# Shaping a minibinder for a TPR repeat protein

A lone tyrosine sits among the nonpolar side chains of a helical surface on a TPR repeat family protein from Orientia tsutsugamushi. Charged residues border this patch, and a three-helix minibinder of 92 residues is modelled against it. Every structure and outcome here comes from computation, not measurement.

Target sequence, possibly one domain of the protein: MLLIDNYDIAIKHKPDLAEAYMNKGVALRKLGQHQEAIKKFNLAIKYQPGFAEAYMNKGDTLKQLGQREKAIKNFELAIKYNPGLIAPYISNVLKKLEMQ

Starting binder: MERALTKDELTARLESLPRLVVRVREGGLSAADIERVRRDKDAIERQIERFLAARGISPREAARDVFELLDILFRVLEAEAAEAERRRRRAA

The predicted pose of the binder on its target:
């Protein structure tokens, strides 16, 4: 069963599950379906307005689409709601650069 | 030039940054403290550059996302410190 299908099943049974919407958006982004990923991140935010991880993922996706100003606004909200996201995010970027 | 931090040292430095936001929100840091932390931002960015250089990685474009996020974090800190200062003036 595809990972996206598992999240679809969870959403159908509990459509207010913000984490399931966010995880589906991450999977869609990895498949290159950036606009569909943003729709899922927006739903995650709708059901949990302070969902910092969803704002961070939306910002990443917007940056990949070249929409830098919108990406920055979403990163600001992510940091405002959970500044603790910064250290793991930066550490992951530095780790990927080190592995090159 | 000062030595580059190890990965653990840099990680610890980065993990301390979110606590500054919490301390500002709780009224534990003044606006003057935030100016000192802003000066430290440049020092942190230099340490990230040293970390990457010690590993043979050119930091200029490769670390742009990291520097952007640090800029955003410090803008959030500054906004929170200004709001906390306004609250203290109203309470006095």
């Amino acid at each position: 069963m595809l990972l996206i299908d598992n999240y679809d099943i969870a959403i159908k049974h509990k459509p207010d599950l913000a984490e399931a919407y966010m995880n589906k958006g991450v999977a869609l982004r990895k498949l290159g379906q950036h606009q569909e990923a943003i729709k899922k991140f927006n739903l995650a935010i709708k059901y949990q307005p302070g969902f910092a991880e969803a704002y961070m993922n939306k910002g990443d996706t917007l940056k990949q689409l070249g929409q830098r100003e919108k990406a920055i606004k979403n990163f600001e909200l992510a940091i405002k709601y959970n500044p603790g996201l910064i250290a793991p995010y930066i550490s992951n970027v530095l780790k990927k650069l080190e592995m090159q | 030039m000062e030595r580059a931090l190890t990965k653990d040292e840099l990680t610890a430095r980065l993990e301390s940054l979110p606590r500054l936001v919490v301390r500002v929100r709780e009224g534990g840091l003044s606006a003057a403290d935030i100016e000192r932390v802003r000066r430290d931002k440049d020092a942190i960015e230099r340490q990230i550059e040293r970390f990457l250089a010690a590993r043979g990685i050119s930091p200029r474009e490769a670390a742009r996302d990291v520097f952007e996020l640090l800029d955003i974090l410090f803008r959030v800190l500054e906004a929170e410190a200004a709001e906390a200062e306004r609250r203290r003036r109203r309470a006095a």

The binder's third helix sets Leu69 against that tyrosine, target Tyr89, and against target Phe75 and Ile86. Its first helix runs past target Pro83 and Ala87, while its second reaches target Leu97 and Glu98. Each trial alters the template, the best design so far, and is compared with it.

## Trial 1: Leu52Phe/Leu69Tyr

Leu52Phe/Leu69Tyr underperforms in silico and is dropped. Binder Tyr69 keeps the leucine's three partners, and Phe52, in the second helix, touches target Lys96 as well as Leu97. Other contacts come and go, with binder Arg55 losing its salt bridge to target Glu98. The larger rings may unsettle the surrounding fit.

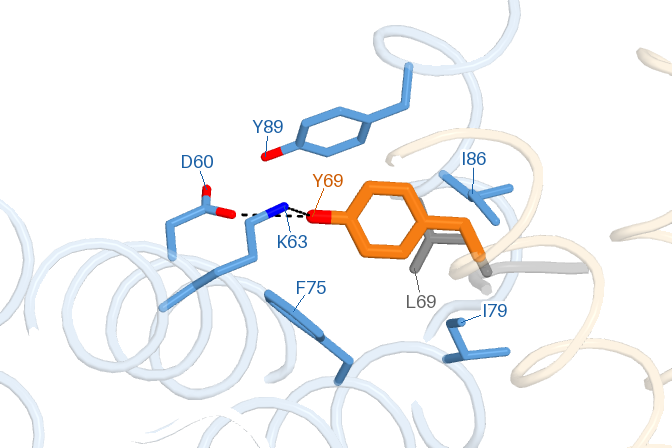
Leu69Tyr near target Phe75, Ile86 and Tyr89, with the old side chain gray, the new one orange and target residues blue. These views use one predicted model apiece and draw its polar contacts as dashes; some don't hold up in repeat predictions, and the text doesn't count them.

## Trial 2: Leu14Ala/Val22Arg

Computed binding goes up with Leu14Ala/Val22Arg, which becomes the template. In the first helix, Ala14 only grazes target Ala87 and Ile90, where leucine rested, and neither residue at 22 holds a contact. However, binder Lys7 now reaches target Leu94 and Glu98, and binder Leu73 meets target Ile79. Less bulk at 14 may let the helices settle, though neither swap is tested alone.

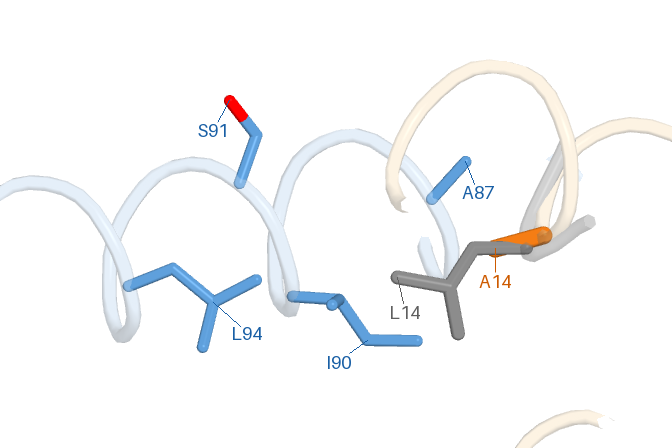
Leu14Ala beside target Ala87 and Ile90.

## Trial 3: Asp65Ser/Leu69Arg

Asp65Ser/Leu69Arg is less likely to bind, by the model, so the template stands. Binder position 65, in the third helix, trades a salt bridge with target Lys63 for a hydrogen bond to target Tyr89. Binder Arg69 pairs with target Asp60 but approaches the positive Lys63 and gives up target Met56, Ile79 and Ile86. The new polar bonds probably fail to repay these losses.

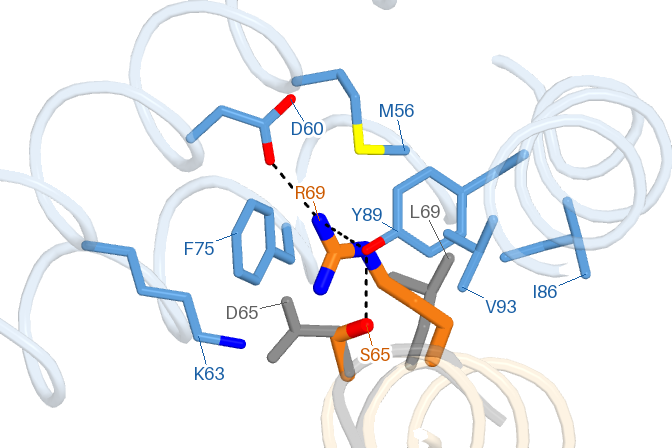
Asp65Ser/Leu69Arg with target Asp60, Lys63 and Tyr89.

## Trial 4: Lys7Glu/Leu10Tyr/Arg55Leu

Lys7Glu/Leu10Tyr/Arg55Leu sends computed binding down sharply and is discarded. The binder can no longer be placed reliably. In the template, its Lys7 and Leu10 lean on target Leu94, and its Lys7 and Arg55 both meet target Glu98. Removing two positive charges and adding a negative one near that glutamate plausibly hurts.

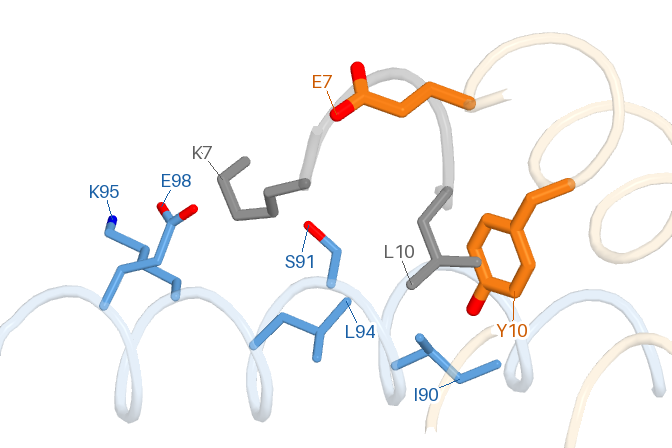
Lys7Glu/Leu10Tyr laid onto the earlier design's pose, near target Leu94, Lys95 and Glu98.

## Trial 5: Glu15Trp/Glu68Arg/Leu73Ile

Glu15Trp/Glu68Arg/Leu73Ile underperforms badly in silico and is set aside. With no dependable pose, only the old contacts offer clues. The template's Glu15 touches target Ala87, its Leu73 covers target Ile79 and Ile86, and its Glu68 bridges target Lys63 and Arg68. Reversing that last charge could turn two attractions into repulsions.

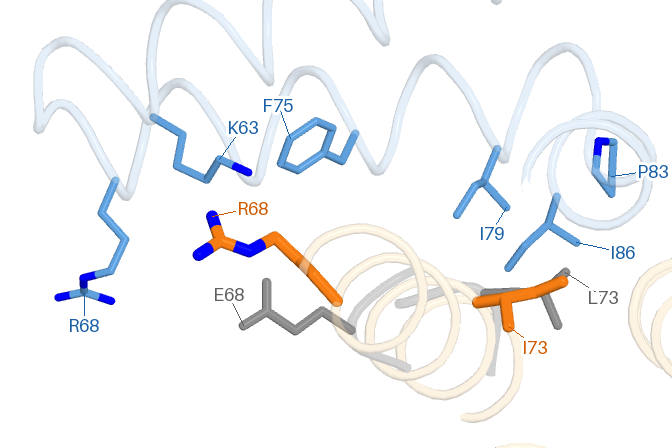
Glu68Arg/Leu73Ile with target Lys63, Arg68, Ile79 and Ile86.

## Trial 6: Ala14Gly/Ile48Leu/Leu73Ile

By the model, Ala14Gly/Ile48Leu/Leu73Ile is far less likely to bind, and it is not kept. Its placement is uncertain, although the template's Ala14 and Ile48 merely brush target Ile90. Glycine may loosen the first helix, or isoleucine, branched next to the backbone, may fit poorly against target Ile79 and Ile86.

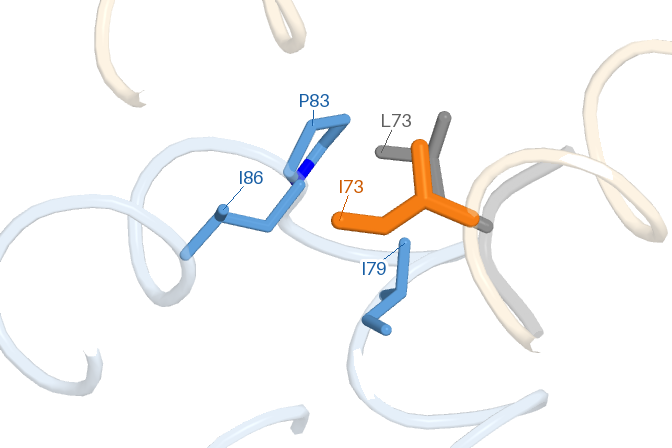
Leu73Ile near target Ile79, Pro83 and Ile86.

## Trial 7: Val66Ile/Leu69Met

Val66Ile/Leu69Met outperforms the template in silico and replaces it. In the third helix, Ile66 keeps target Ile90 and Val93 while exchanging Tyr89 for Leu94. Binder Met69 meets the same target residues as leucine: Met56, Phe75, Ile79, Ile86 and Tyr89. An extra carbon at 66 or a more flexible chain at 69 may fill this nonpolar surface better.

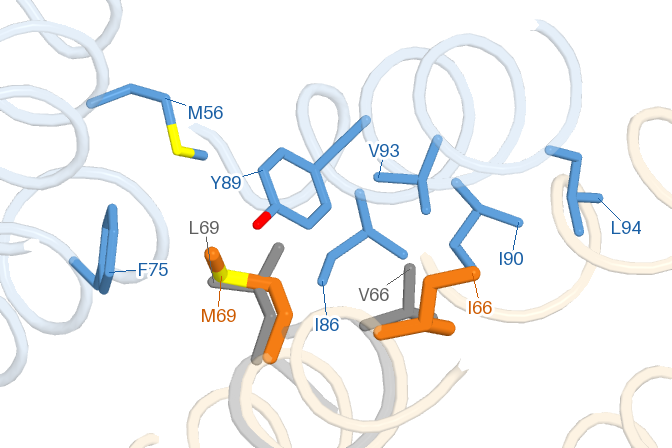
Val66Ile/Leu69Met among target Met56, Phe75, Tyr89, Ile90 and Leu94.

## Trial 8: Arg64Glu/Ile72Leu

With Arg64Glu/Ile72Leu, computed binding goes down and the template stays. Binder position 64 sheds a like-charge encounter with target Arg68 but gains no partner. Binder Leu72 retains target Phe75 and Glu76 and adds target Ile72. Both third-helix changes look harmless, so the contacts leave the decline unexplained.

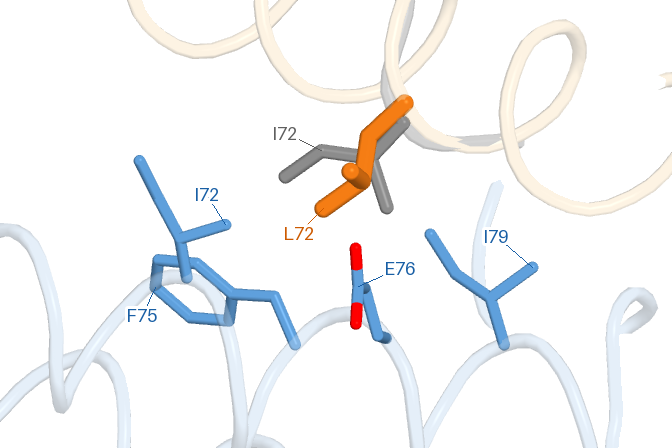
Binder Ile72Leu facing target Ile72, Phe75 and Glu76.

## Trial 9: Arg64Lys/Glu68Arg

The pair Arg64Lys/Glu68Arg underperforms in silico and is dropped. Binder Lys64 has no lasting contact. The new binder Arg68 touches target Ile72, but forfeits the salt bridges to target Lys63 and Arg68 and brings its positive charge close to the latter. That mismatch is the likeliest cost.

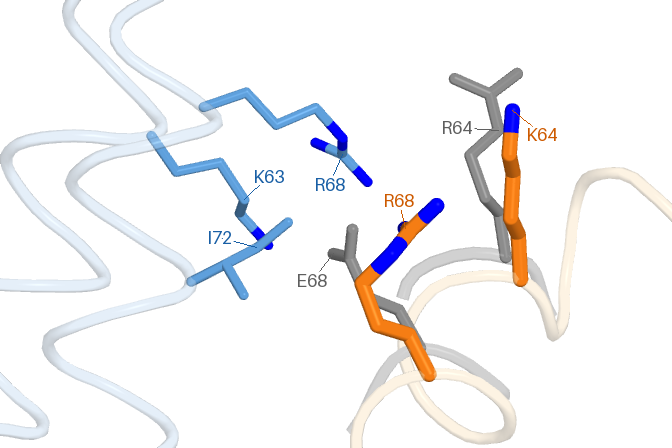
Arg64Lys/Glu68Arg beside target Lys63, Arg68 and Ile72.

## Trial 10: Phe51Val/Glu68Asp/Leu73Met

The model rates Phe51Val/Glu68Asp/Leu73Met less likely to bind, leaving the template in place. In the second helix, Val51 loses the ring's contacts with target Leu94 and Glu98. Binder Asp68 bridges target Arg68 but no longer Lys63, while binder Met73 keeps target Ile79 and Ile86. Shorter reach at 51 or 68 may be responsible.

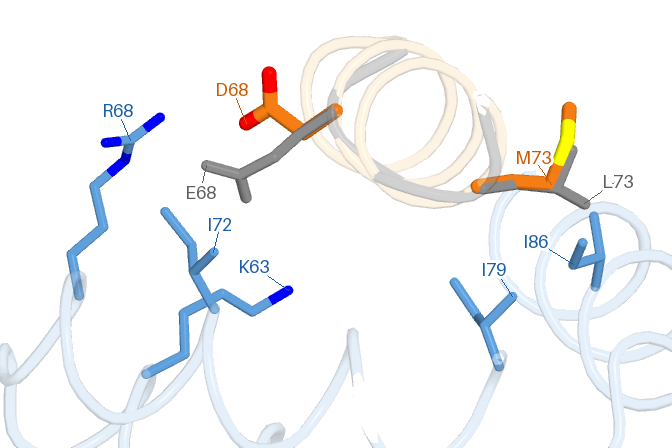
Glu68Asp/Leu73Met with target Lys63, Arg68, Ile79 and Ile86.

## Trial 11: Phe51Leu/Ile72Met

Computed binding goes down steeply for Phe51Leu/Ile72Met, which is discarded. Binder Met72 adds target Ile72 and Ile79 to its partners, but binder Leu51 hardly reaches target Leu94, and binder Arg55 loses its bridge to target Glu98. Phenylalanine may brace this end of the interface, although methionine could carry its own cost.

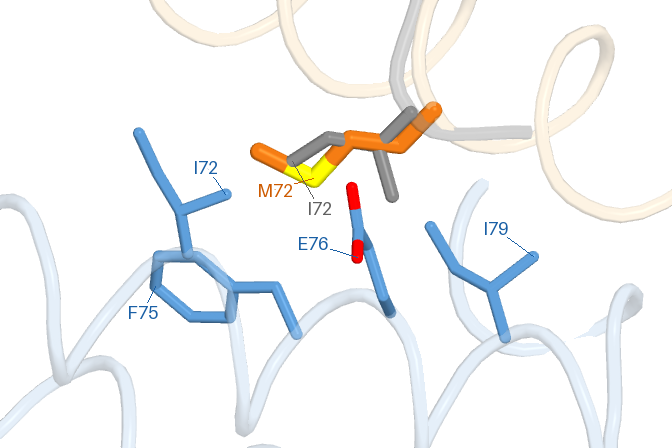
Binder Ile72Met near target Ile72, Phe75, Glu76 and Ile79.

## Trial 12: Glu45Asp/Glu80Ser/Arg90Ala

Glu45Asp/Glu80Ser/Arg90Ala underperforms by a wide margin in silico and is not kept. Binder positions 45 and 90 have no stable partner before or after. Position 80 loses a glancing contact with target Lys80, and binder Val76 leaves target Glu76. Such small changes do not explain so large a drop.

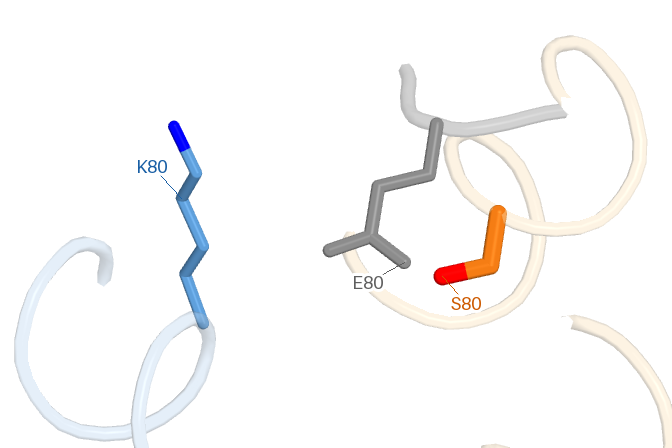
Glu80Ser beside target Lys80.

## Trial 13: Leu10Thr/Asp65Ala/Glu80Leu

Leu10Thr/Asp65Ala/Glu80Leu is much less likely to bind, by the model, and is set aside. The binder adopts a different pose, with its Leu80 against target Leu97 and Gln100. Its Thr10 loses target Leu94, and its Ala65 loses target Tyr89 and the bridge to Lys63. Removing those anchors while adding a nonpolar spot may encourage the shift.

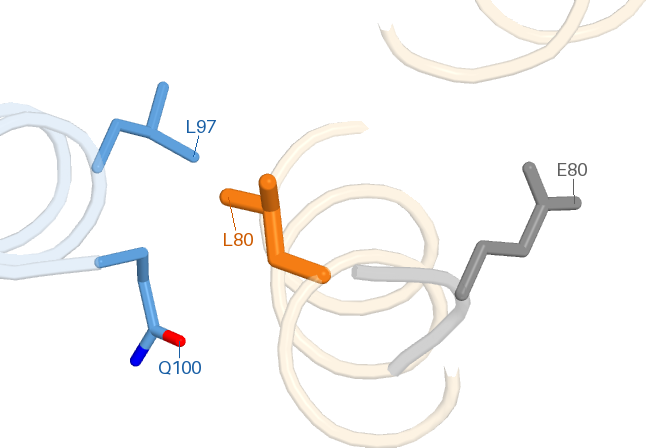
Glu80Leu near target Leu97 and Gln100, with the old binder laid onto the new pose.

## Trial 14: Lys7Leu/Ser30Gly/Met69Leu

Lys7Leu/Ser30Gly/Met69Leu leaves computed binding about level, and the template is retained. Binder Leu7 keeps target Leu94 and Lys95 but not Glu98, loop position 30 stays unengaged, and the second helix gains nonpolar contacts. Binder Leu69 preserves all of methionine's partners, suggesting that either residue can serve.

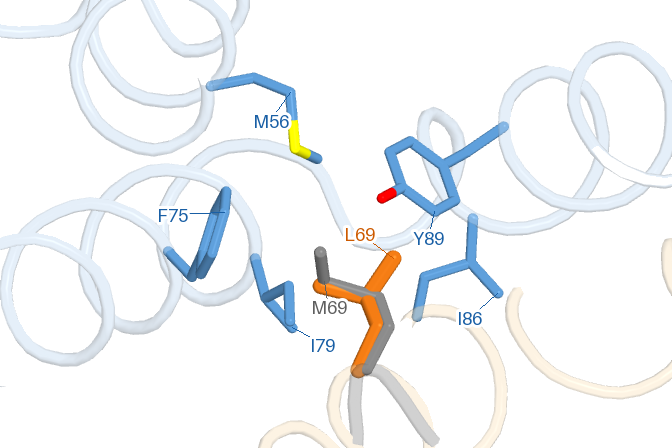
Met69Leu among target Met56, Phe75, Ile79, Ile86 and Tyr89.

## Trial 15: Ile66Phe/Leu70Trp/Val76Glu

In silico, Ile66Phe/Leu70Trp/Val76Glu underperforms severely and is dropped. No trustworthy pose emerges. The template's Ile66 and Leu70 both press on target Ile90, where large rings may not fit. Its Val76 lies against target Glu76 and Lys80, so a glutamate there might be repelled by the former.

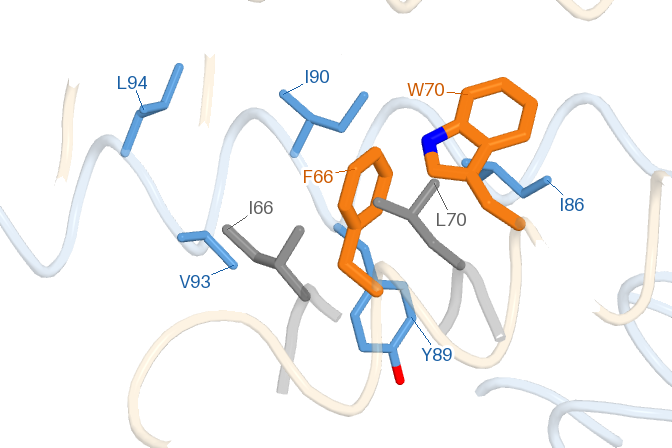
Ile66Phe/Leu70Trp with target Ile86, Tyr89, Ile90, Val93 and Leu94.

## Trial 16: Thr11Val/Pro18Ala/Ser30Asp

Thr11Val/Pro18Ala/Ser30Asp is more likely to bind, by the model, and becomes the template. Binder Val11 gives up a hydrogen bond to target Ser91 but still touches it and adds Ala87. Binder Ala18 keeps target Pro83 and releases Gly84, while binder Asp30 has no steady partner. Binder Arg22, introduced earlier, now hydrogen-bonds to target Asn82 and rests on Pro83. Removing a proline may relax the first helix, though the swaps' effects cannot be separated.

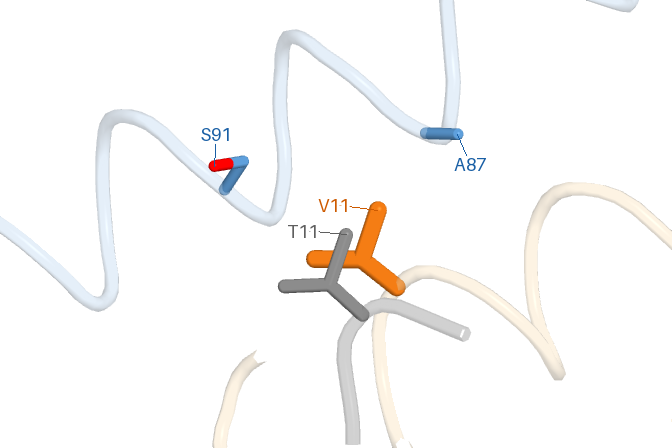
Thr11Val beside target Ala87 and Ser91.

## Trial 17: Glu2Ser/Arg60Glu

Computed binding is essentially unchanged by Glu2Ser/Arg60Glu, so the template stands. Neither binder position, in the opening loop and third helix respectively, engages the target before or after, which probably explains the indifference.

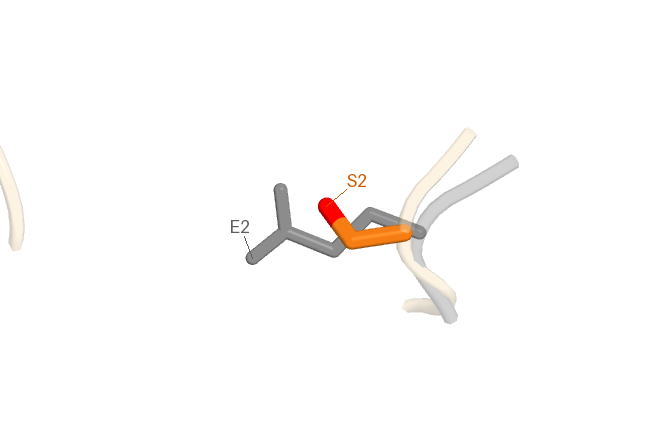
Glu2Ser, with no target residue near enough to draw.

## The final design

The design from trial 16 is the best overall and far outperforms the start in silico. It carries Thr11Val/Leu14Ala/Pro18Ala/Val22Arg/Ser30Asp/Val66Ile/Leu69Met.

Final binder: MERALTKDELVARAESLARLVRRVREGGLDAADIERVRRDKDAIERQIERFLAARGISPREAARDIFEMLDILFRVLEAEAAEAERRRRRAA

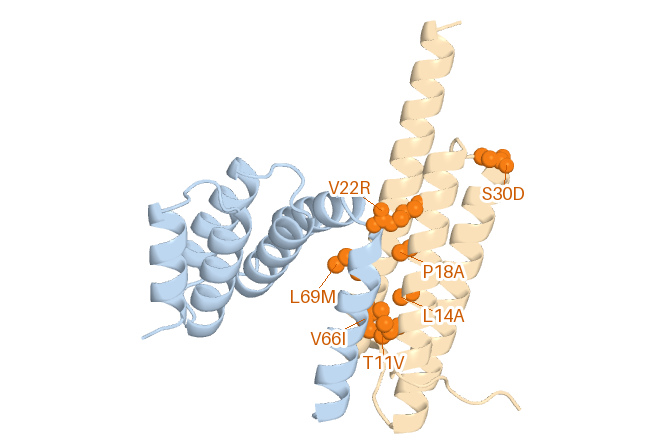
The final complex, with the target pale blue, the binder pale orange and side chains that differ from the start as orange spheres.

## What this target wants

Because swaps come in groups, each positional preference is an inference. The predictions favor medium-sized nonpolar side chains on the binder's third helix, covering the target surface around Phe75, Ile86, Tyr89 and Ile90. That means methionine or leucine at 69, isoleucine at 66 and 72, and leucine at 70 and 73.

At the rim, they favor complementary charges: binder Asp65 and Glu68 facing target Lys63 and Arg68, and binder Arg55 facing target Glu98. Nearby, binder Phe51 and Leu10 cover target Leu94. Along target Pro83 and Ala87, the favored first helix carries compact Val11, Ala14 and Ala18, with Arg22 reaching target Asn82.

The predictions disfavor designs with aromatic rings at binder positions 66, 69 or 70, arginine at 68 or 69, a smaller residue at 51, or no acid at 65. Even conservative swaps at 72 and 73 call for caution, since kept or added contacts do not ensure better computed binding.